# Fitting a nanobody to a Streptomyces DUF1918 protein

The surface this nanobody covers is a patch of strands and loops, with aromatic and other nonpolar side chains lying among charged ones. It belongs to a DUF1918 domain-containing protein from an unclassified Streptomyces. All structures and outcomes here are computed, with each change judged from a predicted interface and nothing measured.

Target: MTVSTDAQEADGGPVHGSYVMDTRREKVGEVIGRDGAFVRLRPPAGGPEWICPAAFLRVTTAREQLVARNALANARSRGEVCR

Starting nanobody: QVQLVESGGGLVQAGGSLRLSCAASGYTGDLDMAGWFRQAPGKEREGVAAMFIRDGLTLYADSVKGRFTISRDKGKNTVYLQMDSLKPEDTATYYCAADFYSGGGAIYLHWGQGTQVTVSS

Here is the predicted structure of the unmutated complex.
């Protein structure tokens, strides 16, 4: 059982700005919005957004988070994202 | 190159019905997700209904369950939203959204231009 709820809102949904794994797409995404059972995601290094059912999201591992942060840092150093 | 074109919106009395259509063109690969979203003035866009094709999953917002039905015509790659028992609070711009899976390509969400639905009391 997961004992931490730090990455979730009070209603159990994913926190805006956190990283989650989309188990359908097998890709890590940054949460940029929620609409009921649907969660809007974007790639950490930039790119078009997509939607995943909340039920198919899982908490990222430490390795996945590191990979996502490295992808963002590399994109920033190349001027590919503005955030 | 992917284009999604909605049609079927309009003005309708409360209790009435409308059927929205979303025709896709310019895509490669197969439809993976198709859905309908709506946005009323001054509100955030919200999901209404979605089909996740590979997963065999259909989801509806609680506010529309039992009244709206999402479907598709596999021969035309056209997605529909049948809206029955319409209420004034269903008034919004309705957007079609879809993802297409293609080998070697990124899967990402495409949006239509929107079609207005106005439900009068």

Numbering runs sequentially along each chain, without an antibody scheme. Substitutions are always in the binder, and each round is compared with the working design, the best so far.

## Round 1: What does L59K/D99A/Y108V do?

Prediction: The variant comes out behind, with no reliable pose. In the starting binder, L59 rests on target F38 and P53, D99 grazes target W50, and Y108 lies against target P48. Lysine brings charge to a nonpolar contact, which may be costly.

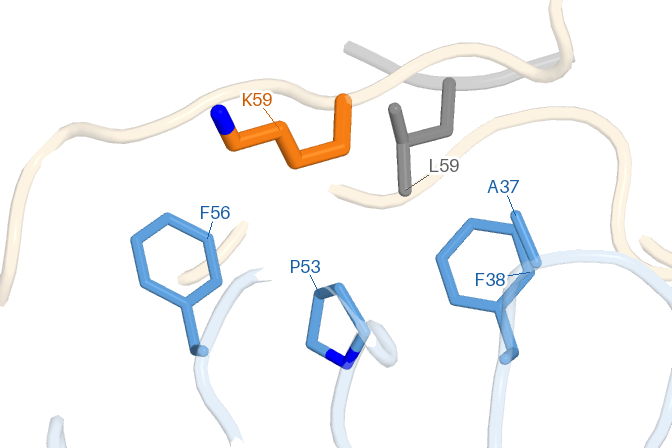
L59K near target F38, P53 and F56, with the old side chain gray, the new one orange and target residues blue. Only one of the repeated predictions is pictured each time, with dashes for its possible hydrogen bonds; some don't hold up in repeat predictions, and the text doesn't count them.

## Round 2: How does F52N/L109F fare?

Prediction: Modelled binding is reduced, and the binder's placement becomes uncertain. Binder F52 covers target R24 and P53, while binder L109 contacts target E49, W50 and I51 and forms a backbone hydrogen bond with E49. Asparagine offers less packing surface, and phenylalanine may crowd the leucine's site.

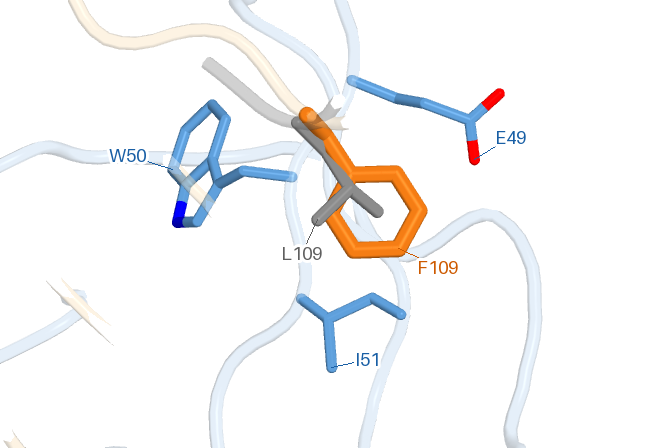
L109F beside target E49, W50 and I51.

## Round 3: What follows from D32F/D55I/L109I?

Prediction: Computed affinity is lower, and no convincing complex emerges. Both binder aspartates form salt bridges with target R24, which nonpolar replacements cannot do. Isoleucine at 109 also branches closer to the backbone that bonds with target E49.

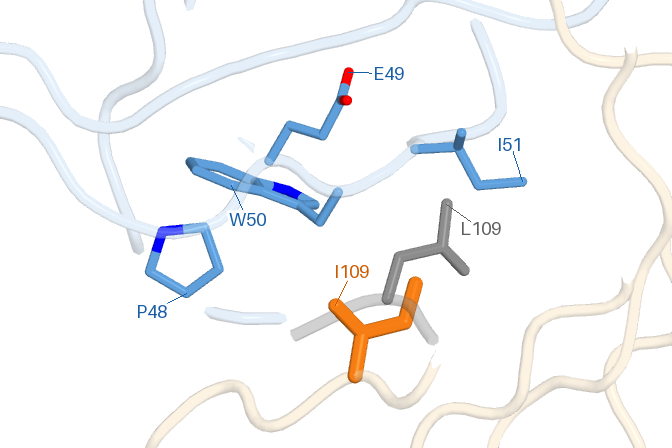
L109I with target P48, E49, W50 and I51.

## Round 4: Where does D55F/L57S/Y108T land?

Prediction: It falls behind, without a dependable pose. Binder D55 and L57 both lean on target F56. These substitutions remove the charge facing target R24 and shrink the side chains against target F56 and P48, any of which could matter.

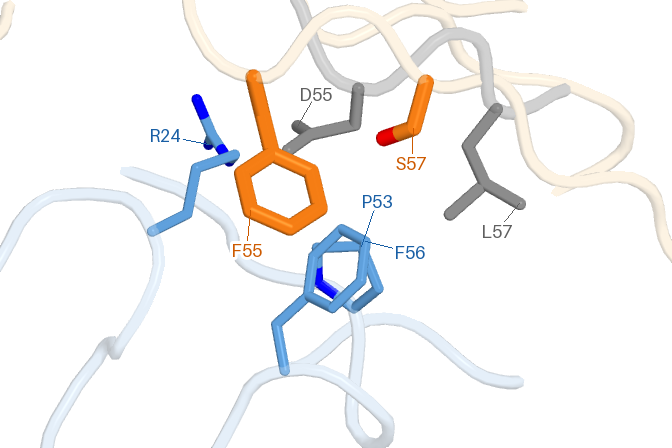
D55F/L57S near target R24, P53 and F56.

## Round 5: What about F52E/D99Y?

Prediction: The pair is a predicted loss and leaves the pose unresolved. Glutamate could in principle pair with target R24, but it gives up the ring that also covers target P53. Tyrosine adds bulk where binder D99 only brushes target W50.

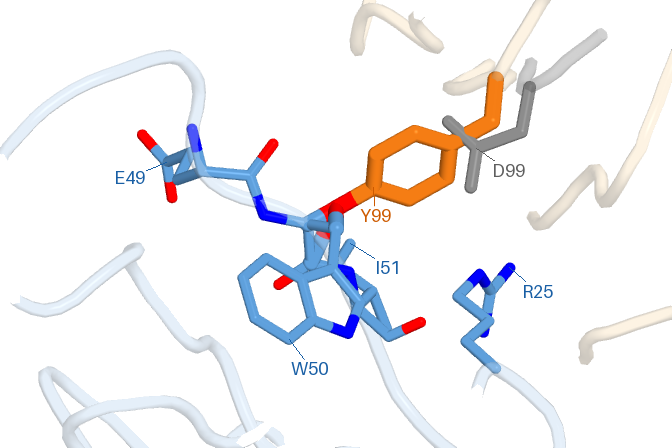
D99Y near target R25, E49, W50 and I51.

## Round 6: How does A50M/D55I/L57I compare?

Prediction: Expected binding is reduced, with no trustworthy placement. Methionine lengthens the binder side chain touching target F38, and the isoleucines reshape the contact with target F56. Losing the salt bridge from binder D55 to target R24 is one plausible cause.

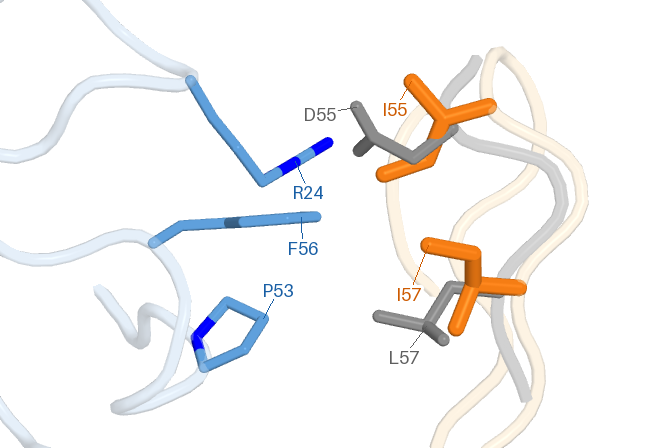
D55I/L57I laid onto the working design's pose, near target R24, P53 and F56.

## Round 7: What is the effect of D55H/L57R?

Prediction: Modelled affinity drops, and the pose is again uncertain. The binder loses an acid that pairs with target R24 and trades the leucine on target F56 for arginine. The more positive CDR2 loop may suit this arginine-bearing surface poorly.

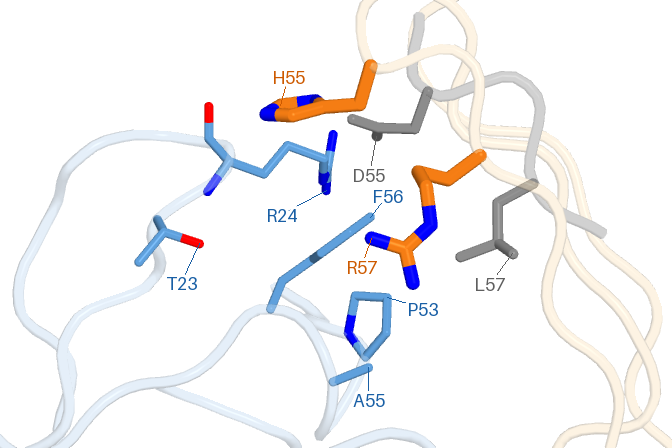
D55H/L57R beside target R24, P53 and F56.

## Round 8: What happens with D32R/F52M?

Prediction: This variant also trails, lacking a credible pose. Binder position 32 goes from attracting target R24 to sharing its charge. Methionine keeps position 52 nonpolar but lacks the flat face that lies against target R24 and P53.

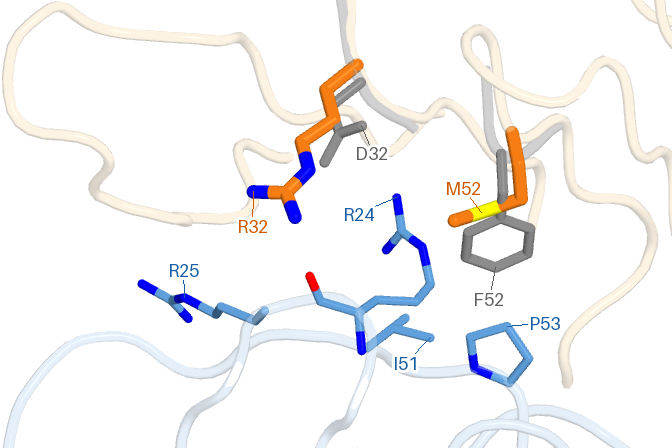
D32R/F52M laid onto the working design's pose, near target R24, R25, I51 and P53.

## Round 9: What does A50W/R54S/Y101K change?

Prediction: It comes out far ahead and becomes the working design. Binder A50 touches only target F38, whereas tryptophan also reaches I51 and P53. Binder R54 sits near the like-charged target R24, and serine replaces that likely repulsion with a hydrogen bond. Position 101 has no steady contact before or after.

The pose also shifts. Binder R45 gains a salt bridge with target D35 and binder M33 meets target R25, while binder D32 loses its bridge to target R24 and binder L59 leaves target F38. No single substitution can take the credit.

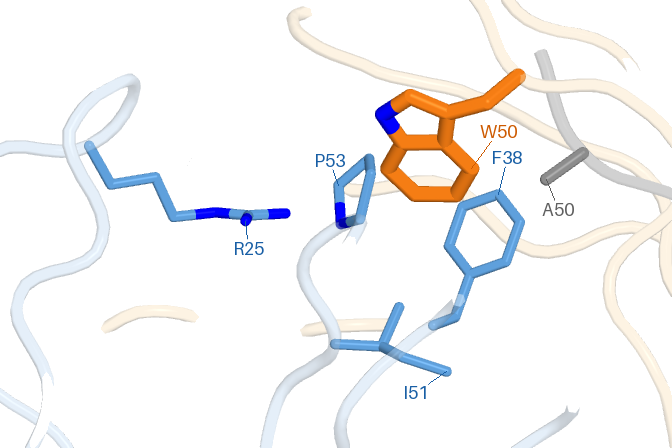
A50W among target R25, F38, I51 and P53.

## Round 10: How does F52D/D99S/L109I perform?

Prediction: Computed binding is reduced. Binder D52 gains a salt bridge with target R24 but loses the ring's contacts with target P53 and F56. Serine at 99 gives up a salt bridge that aspartate now makes with target R25, and isoleucine at 109 loses touch with target W50. The lost contacts apparently outweigh the new ones.

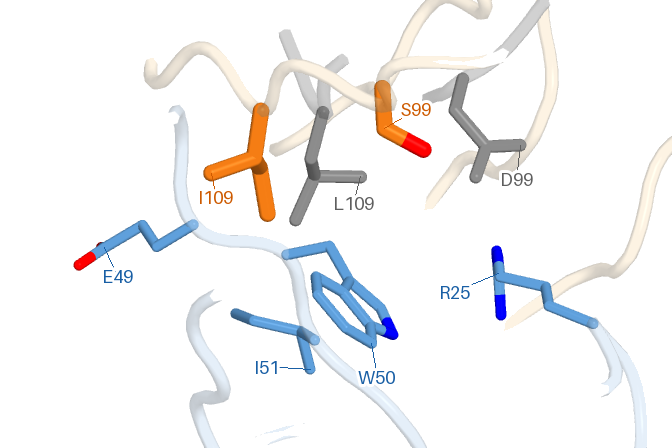
D99S/L109I near target R25, E49, W50 and I51.

## Round 11: What comes of W50V/I107E/L109N?

Prediction: The result is a large predicted loss. Binder V50 keeps target F38 but no longer reaches I51 or P53. Binder E107 retains only target R25, losing K27 and W50. Binder N109 bonds to the backbone of target E49 but also leaves target W50. That tryptophan thus loses two nonpolar partners, a plausible source of the drop.

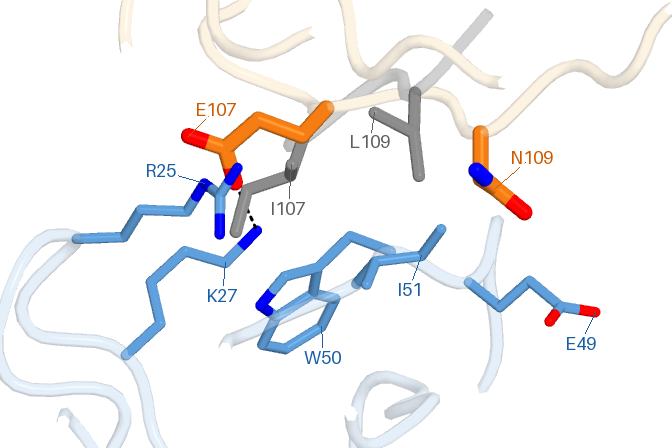
I107E/L109N with target R25, K27, E49, W50 and I51.

## Round 12: Where does F52W/G105W/I107M end up?

Prediction: It lands far behind, with no reliable pose. Binder F52 fits against target R24, P53 and F56, G105 skims target K27, and I107 contacts target R25, K27 and W50. Two tryptophans may be too bulky, though without a pose that remains a guess.

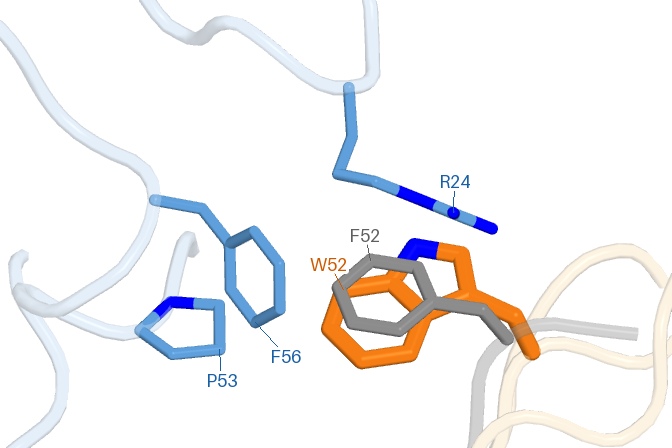
F52W beside target R24, P53 and F56.

## Round 13: What does L59I/G105A/I107Q do?

Prediction: Modelled binding is essentially unchanged, so the working design stays. Binder I59 keeps target F56 but loses P53, and A105 has no steady contact. Binder Q107 merely grazes target R25, giving up K27 and W50. The contacts do not explain why this costs so little.

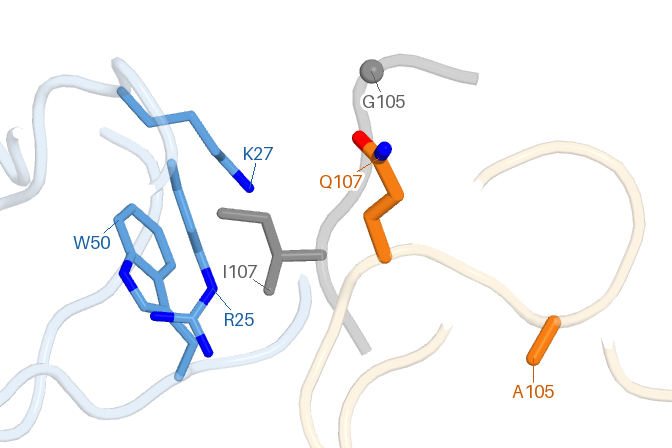
G105A/I107Q near target R25, K27 and W50.

## Round 14: How does D99T/Y108S fare?

Prediction: Computed affinity is higher, and both substitutions carry forward. Binder T99 replaces the salt bridge to target R25 with a hydrogen bond, while S108 still touches target P48. Binder D32 now pairs with target R25, and binder L109 regains its backbone bond to target E49. These may offset the contacts that binder M33, S54 and L59 lose with target R25, R24 and P53, respectively.

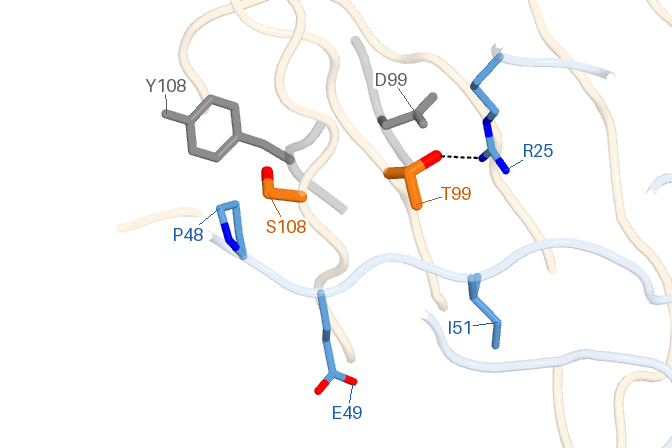
D99T/Y108S with target R25, P48, E49 and I51.

## Round 15: What follows from W50A/G103A/I107L?

Prediction: This is a predicted gain and becomes the working design. Binder position 50, back to alanine, keeps target F38 and releases P53, which binder L59 picks up. Binder L107 preserves isoleucine's three partners, and position 103 still has none. Binder T99 adds a contact with target W50, and binder L109 one with target R40. Neighbouring side chains seem to settle better, and the tryptophan proves dispensable here.

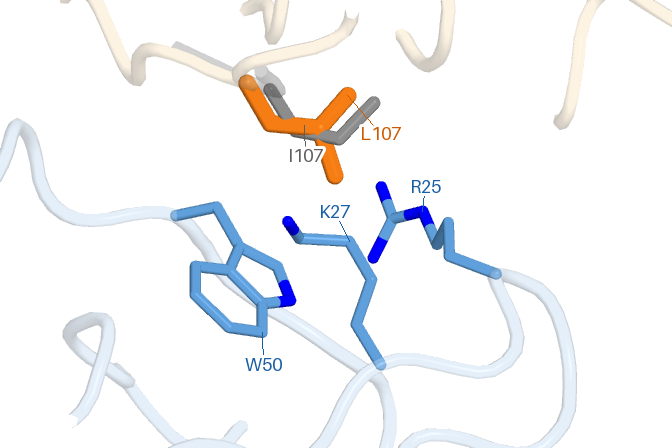
I107L against target R25, K27 and W50.

## Round 16: What happens with F52H/D55G/S108Y?

Prediction: Expected binding falls sharply, and no dependable pose remains, so the substitutions are dropped. Binder F52 spans target R24, R25, P53 and F56, and histidine is smaller and more polar. Glycine removes the salt bridge to target R24, while tyrosine restores bulk beside target P48.

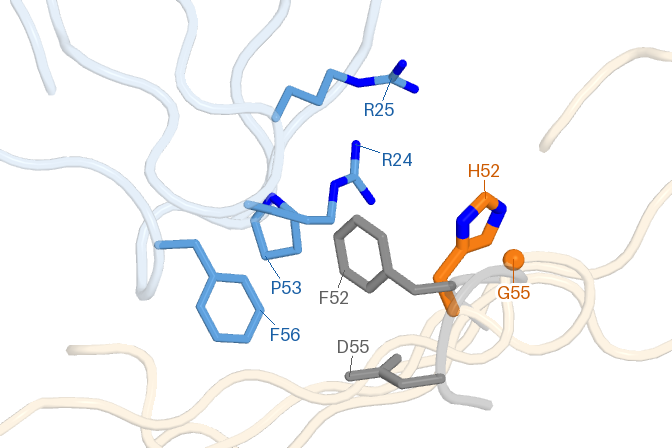
F52H/D55G near target R24, R25, P53 and F56.

## What this target wants from a binder

The best design comes from round 15 and carries R54S/D99T/Y101K/G103A/I107L/Y108S. It is far ahead of the start in the prediction, with a confidently modelled interface.

Final nanobody: QVQLVESGGGLVQAGGSLRLSCAASGYTGDLDMAGWFRQAPGKEREGVAAMFISDGLTLYADSVKGRFTISRDKGKNTVYLQMDSLKPEDTATYYCAATFKSAGGALSLHWGQGTQVTVSS

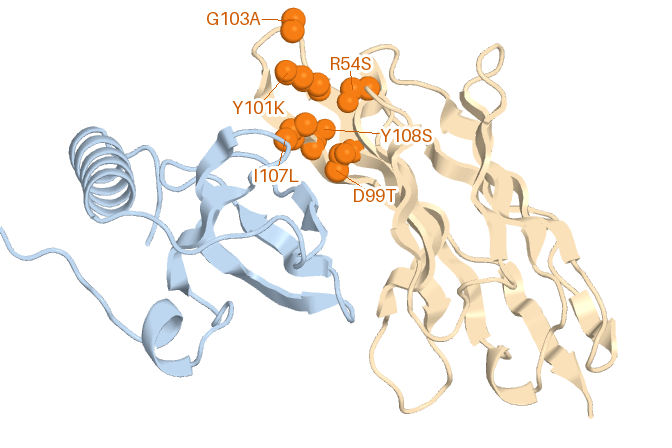
The final complex, with the target pale blue, the binder pale orange and side chains that differ from the start as orange spheres.

Substitutions always came in groups, so preferences at single positions are inferences.

The predictions favor nonpolar coverage of two areas. In CDR2, binder F52 spans the target's R24, R25, P53 and F56, supported by leucines at 57 and 59. In CDR3, binder L109 covers target W50 and I51 while bonding to the backbone of E49. Leucine at 107 adds packing on target W50, although a variant with glutamine there holds level. Binder F37 and A50 cover target F38, and position 50 need not be large.

They also favor acidic or small polar groups near the target's arginines: binder D55 for R24, and binder D32 and T99 for R25. Serines at binder 54 and 108 each arrive with a predicted gain. In the framework, binder R45 and the G47 backbone hold target D35.

The predictions argue against positive charge facing target R24 and R25, and against replacing binder D32, F52, D55, L57 or L109. Every variant that alters one of those five comes out behind, even when the replacement is chemically similar.